The target is an ABC transporter permease from a Candidatus Rokubacteria bacterium, or possibly one domain of it. Its binding site combines a largely hydrophobic helical surface with loops rich in aromatic residues.

Target sequence: MTLLRHRTVGFLLAVAVLWGGWEAFIRLTAPGRIDPALARALGGGPVDVAVTLGFTPEEFHIRLFQTYGVVSGVRGTTVLMNRVRDEDVQRIARHYWVQRIAPR

The starting design, an 88-residue minibinder: EEERILRILEKLERVLRKAIRKMFKEFAKMPPGAYPELEEKLMEEMYEEIEKEVEEMPEEEREFFKALAIAPVKKLLEMAGFIFYILR

The two are predicted to dock like this:
């Protein structure tokens, strides 16, 4: 009983540490995906952006991005979006499979 | 009480271990472009597993357990997707 409780607590603690480390990692690396010129333009209202992925976007990815703004087109691995709000640019940047967010 | 808390934590451990097994099994078979959709698919499967676990629980504990289990499962799936992505 006591030994089992220790193992369960140890496992859950490990998951919590990994989760915290993951959140810190994402928050520290997400700004690097945002083009500096775009980063300076944030705060002035919705922006038009080009989001480059690590693969060719499919229907699933397009539907996901439609929750962040208006998807106006796709060019290769790049999704073109209009009227993306500041906080949504940050949310897009937190996806590990998003390589870069640039102004257009 | 302590016994109730331990029971809840053991159920959470079971759910998280099952999620871990699923992610190692499924991500290795799929290309990186499918990872975001696979994450959603596996999350749907884990919702079903969470519902199975709560059927054994008192009504008043069910919503608490769901809230407790959903977020860590989702984060484990994200981490797995990233790990497999950088290995490819």

All structures and binding effects described here are computed predictions, not experimental measurements. Mutations are always in the binder, and each variant is made from and compared with the working design, the best so far.

Q: What follows from changing leucine 9 to methionine, isoleucine 20 to arginine and phenylalanine 82 to glutamine?

A: The variant is predicted to bind much more weakly. In helix 1, Met9 still meets target Leu12, but Arg20 only grazes target Phe11. In helix 3, Gln82 hydrogen-bonds to target Trp22 but loses target Phe25. Placing polar groups against aromatic rings may be costly, though no mutation is tested alone.

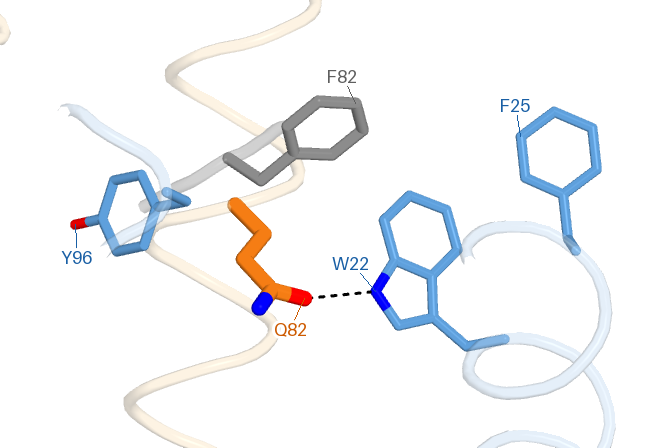
Phenylalanine 82 to glutamine, with the old side chain gray, the new one orange, and target Trp22, Phe25 and Tyr96 blue. Dashes in these pictures mark polar contacts in a single prediction; the text goes by what most predictions agree on, which may be fewer bonds.

Q: How does glycine 81 to leucine fare?

A: It is predicted to weaken binding greatly. Gly81 in helix 3 lies just within reach of target Tyr96, and with leucine no reliable complex emerges. There may be too little room for a bulky side chain.

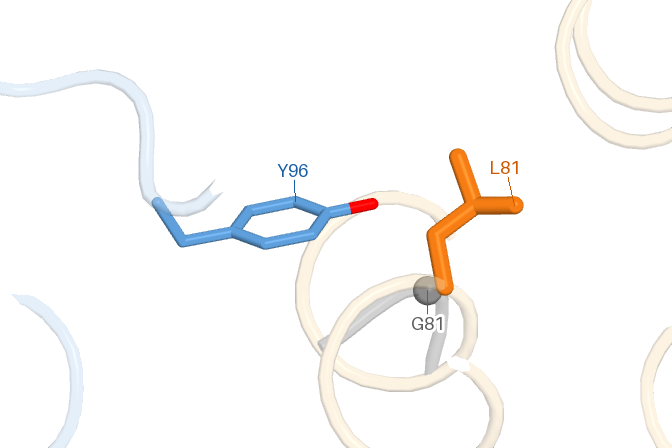
Glycine 81 to leucine, beside target Tyr96.

Q: What about alanine 28 to proline, alanine 71 to proline and proline 72 to leucine?

A: Together they are predicted to weaken binding. Loop position 28 makes no lasting target contact either way. Leu72 still rests on target Trp19, but Pro71 loses that ring, and binder Glu78 loses its hydrogen bond to target Trp22. Moving the proline may distort helix 3.

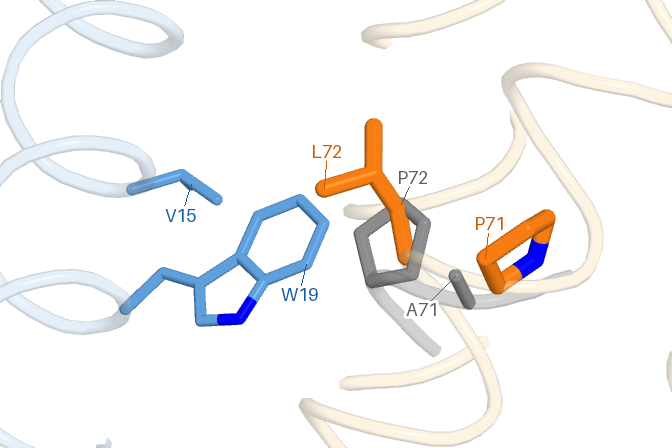
Proline 72 to leucine and alanine 71 to proline, with target Val15 and Trp19.

Q: What if we change glutamate 10 to serine, glutamate 40 to glycine and phenylalanine 82 to tyrosine?

A: This variant is predicted to bind far more weakly. Beforehand, binder Glu10 brushes target Thr8, Glu40 lies against target Phe60, and Phe82 meets three aromatic rings. The variant cannot be placed reliably, so contacts cannot identify the cause, although glycine generally destabilizes helices.

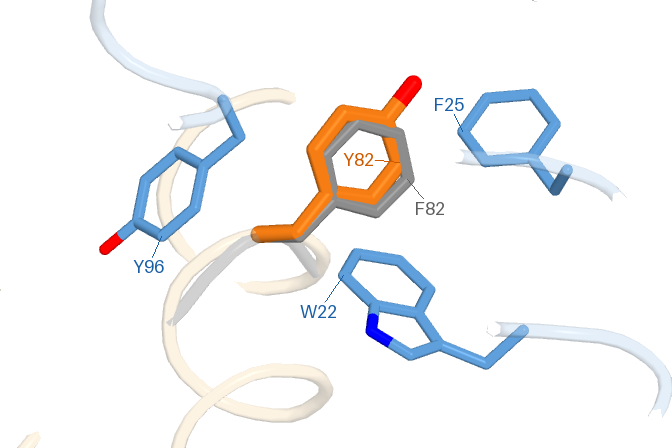
Phenylalanine 82 to tyrosine, among target Trp22, Phe25 and Tyr96.

Q: What does glutamate 78 to threonine do?

A: Predicted binding stays about the same, and the mutation is not kept. This helix 3 position gives up its hydrogen bond to target Trp22 but still touches the ring and adds target Tyr96, perhaps an even trade.

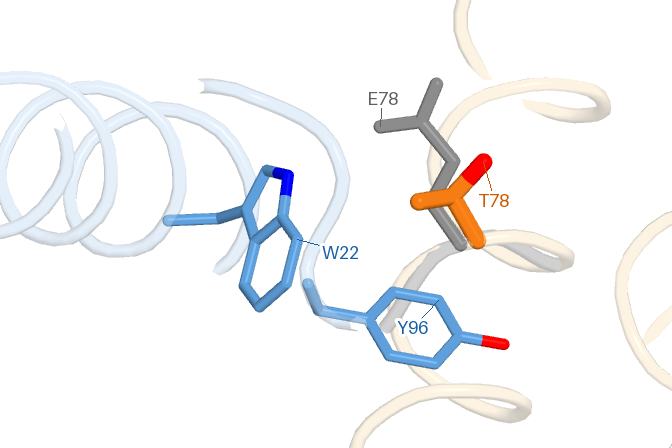
Glutamate 78 to threonine, with target Trp22 and Tyr96.

Q: And glutamate 37 to serine?

A: The binder is predicted to bind more weakly. Ser37 in helix 2 still touches target Phe60, but binder Glu40 no longer does. That loss may outweigh a new contact between binder Tyr85 and target Phe55.

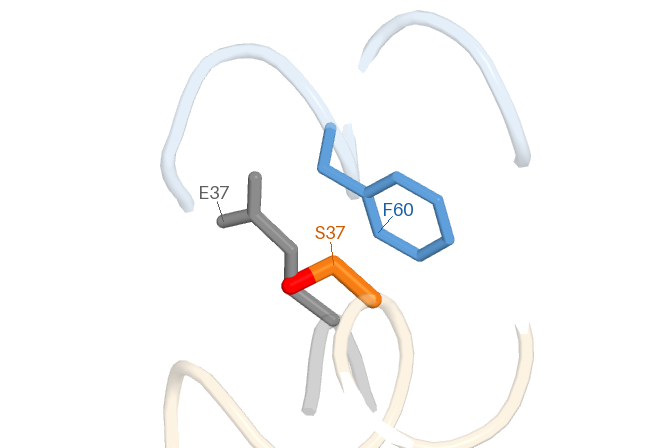
Glutamate 37 to serine, beside target Phe60.

Q: How do leucine 9 to asparagine, glutamate 37 to phenylalanine and glutamate 78 to lysine act together?

A: They are predicted to weaken binding sharply. The original residues, one per helix, touch target Leu12, Phe60 and Trp22 respectively. No dependable bound structure results, and the blame cannot be divided.

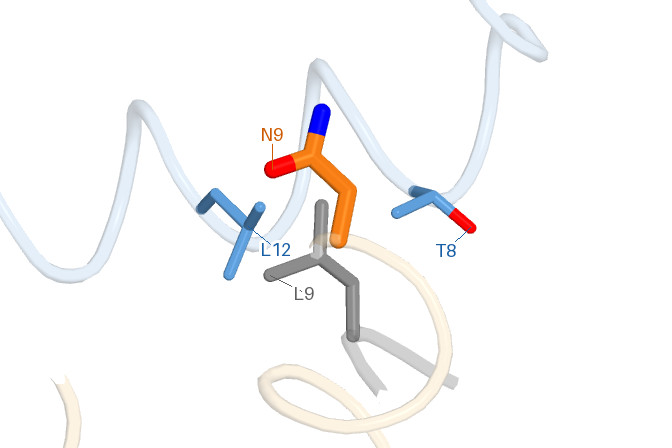
Leucine 9 to asparagine, with target Thr8 and Leu12.

Q: What is the effect of glutamate 13 to asparagine?

A: It is predicted to weaken binding. Both side chains reach from helix 1 to target Thr8 and Phe11, but only glutamate hydrogen-bonds to the threonine. Asparagine, uncharged and one carbon shorter, probably cannot reach well enough to make that bond.

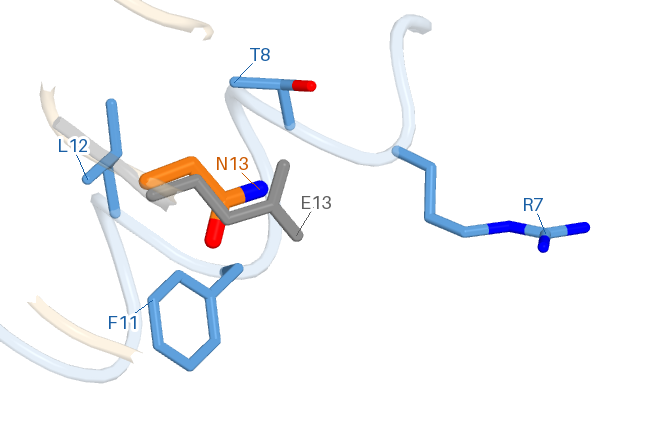
Glutamate 13 to asparagine, with target Arg7, Thr8, Phe11 and Leu12.

Q: What comes of arginine 17 to glutamine, tyrosine 35 to aspartate and proline 36 to glutamine?

A: The variant is predicted to bind more weakly. Contacts at binder positions 17 and 35 are unchanged. Pro36 in helix 2 nestles among target Phe55, Phe60, His61 and Trp97, whereas glutamine misses the first of these. A compact, nonpolar ring may suit this cluster better.

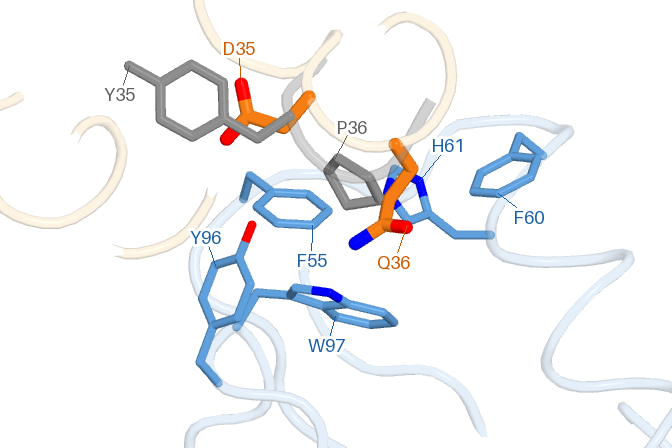
Proline 36 to glutamine and tyrosine 35 to aspartate, with target Phe55, Phe60, His61, Tyr96 and Trp97.

Q: How does glycine 81 to serine fare?

A: Predicted binding hardly moves, so the starting design remains the working design. Ser81 gains packing and hydrogen bonds with target Tyr96, while binder Glu39 loses its own bond to that residue and some helix 1 contacts shift. Gains and losses may cancel.

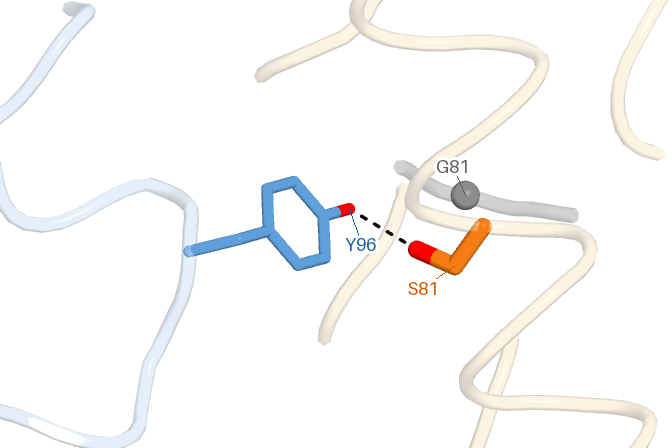
Glycine 81 to serine, beside target Tyr96.

Q: What about glycine 33 to serine?

A: This variant is predicted to bind more tightly and becomes the working design. Position 33 in helix 2 keeps its backbone hydrogen bond to target His61, and now also touches target Phe55 and hydrogen-bonds to target Glu58. Binder Tyr85 reaches the same phenylalanine too. The small hydroxyl side chain seems to give the carboxylate a partner without displacing the backbone.

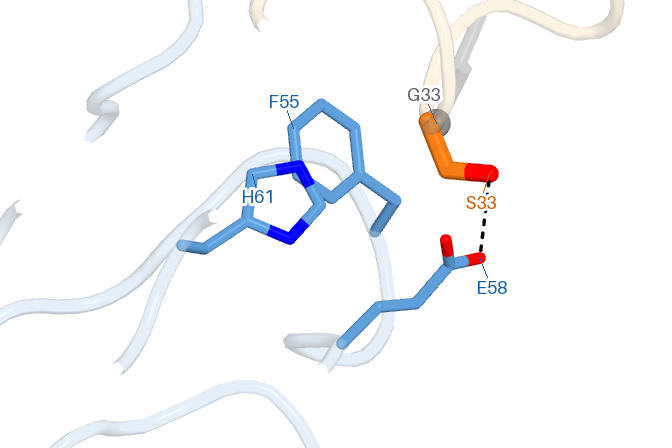
Glycine 33 to serine, with target Phe55, Glu58 and His61.

Q: What follows from leucine 9 to glutamine, glutamate 10 to lysine and glycine 81 to alanine?

A: Binding is predicted to be about the same, and none is kept. Gln9 retains contact with target Leu12, Lys10 eases away from target Thr8, and Ala81 settles against target Tyr96. Position 81 again appears to accept a small side chain.

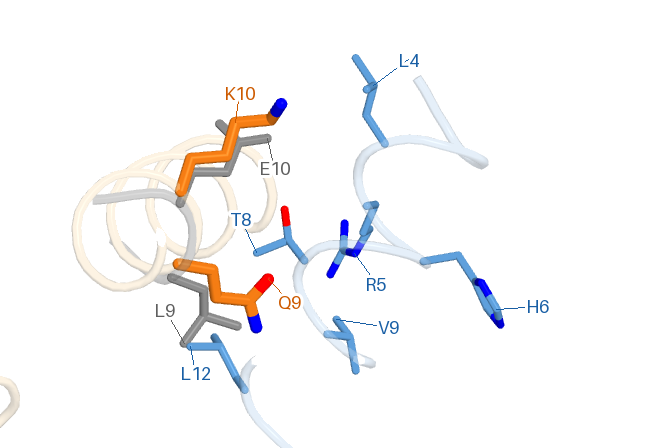
Leucine 9 to glutamine and glutamate 10 to lysine, near target Leu4, Thr8 and Leu12.

Q: What if we change glutamate 10 to arginine, isoleucine 20 to leucine and alanine 71 to glycine?

A: No clear change in binding is predicted, and the working design stands. Leu20 preserves the hydrophobic contact with target Phe11. Arg10 and Gly71 only skim target Thr8 and Trp19 respectively, suggesting that the closer contacts they replace contribute little.

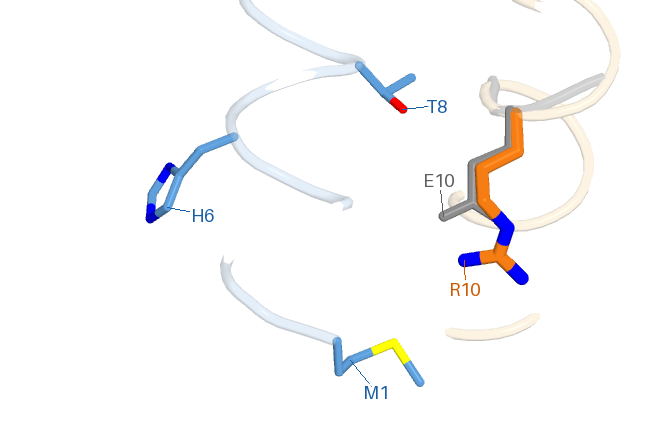
Glutamate 10 to arginine, with target Met1, His6 and Thr8.

Q: How do glutamate 37 to tyrosine, glutamate 39 to phenylalanine and glutamate 40 to phenylalanine fare?

A: They leave predicted binding essentially level and are set aside. Tyr37 and Phe40 both lie against target Phe60, and Phe40 adds target Leu64, but Phe39 forfeits the hydrogen bond to target Tyr96. The extra hydrophobic contact may merely offset that loss.

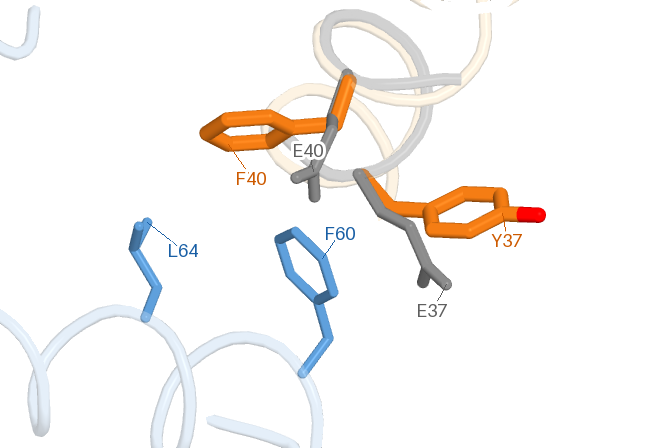
Glutamate 40 to phenylalanine and glutamate 37 to tyrosine, with target Phe60 and Leu64.

Q: What comes of alanine 71 to glycine, lysine 75 to alanine and glutamate 78 to glutamine?

A: The three are predicted to strengthen binding, and they join Ser33 in the working design. Gly71 nearly loses target Trp19, Ala75 keeps that ring but lacks lysine's salt bridge to target Glu23, and Gln78 preserves the packing and hydrogen bond with target Trp22. These contacts do not explain the gain. Uncharged residues may be easier to bury beside tryptophans, but no single mutation can be credited.

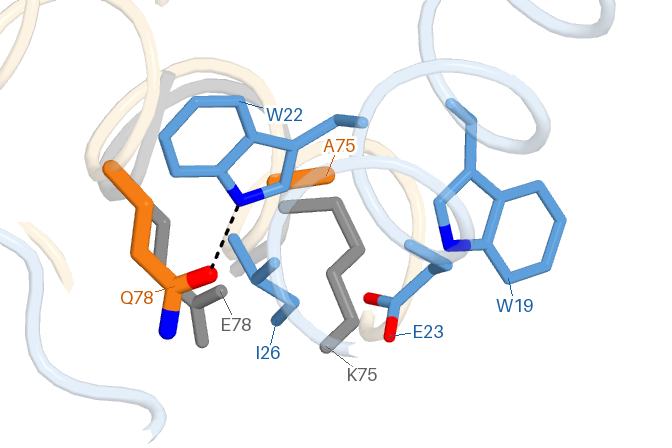
Lysine 75 to alanine and glutamate 78 to glutamine, with target Trp19, Trp22, Glu23 and Ile26.

Q: What about tyrosine 35 to proline, glutamate 40 to aspartate and phenylalanine 82 to tyrosine?

A: The variant is predicted to bind much more weakly. The mutated positions keep their partners, yet binder Ser33 loses target Phe55, Glu58 and His61, and binder Glu37 comes near the like charge of target Glu58. Pro35 may reshape this part of helix 2, though the other mutations could contribute.

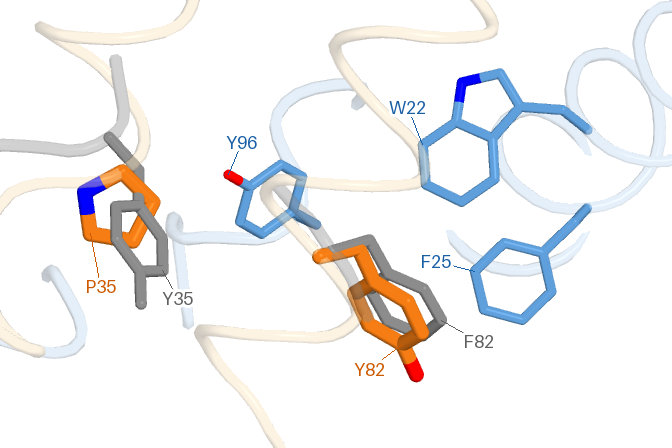
Phenylalanine 82 to tyrosine and tyrosine 35 to proline, with target Trp22, Phe25 and Tyr96.

The best design overall carries glycine 33 to serine, alanine 71 to glycine, lysine 75 to alanine and glutamate 78 to glutamine. It is predicted to bind much more tightly than the start, with a confidently modelled interface.

Final sequence: EEERILRILEKLERVLRKAIRKMFKEFAKMPPSAYPELEEKLMEEMYEEIEKEVEEMPEEEREFFKALAIGPVKALLQMAGFIFYILR

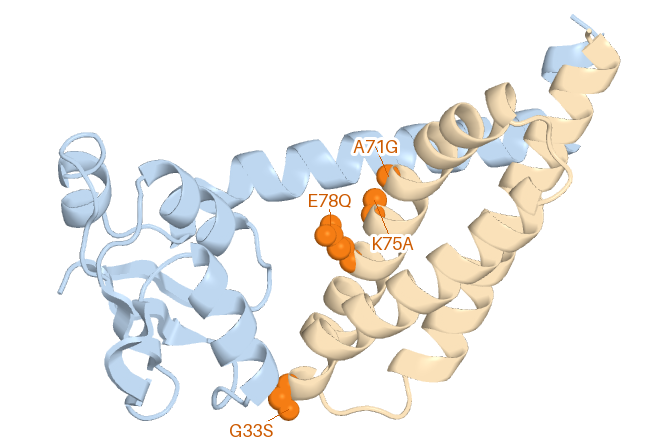
The final complex, with the target pale blue, the binder pale orange and side chains that differ from the start as orange spheres.

The predictions favor a binder that covers this target's nonpolar surface and adds well-placed hydrogen bonds. On helix 1, that means hydrophobic residues at 16 and 20 against target Phe11, and glutamate at 13 for target Thr8. On helix 2, it means serine at 33 for target Glu58 and His61, and proline at 36 in the aromatic cluster. On helix 3, Met79, Phe82 and Tyr85 cover target rings, and small residues at 71 and 75 are favored in combination with glutamine at 78.

The predictions argue against leucine at 81, asparagine at 13 and serine at 37. Replacing binder Phe82 or adding prolines within helices also looks risky, although that evidence comes only from combined mutations.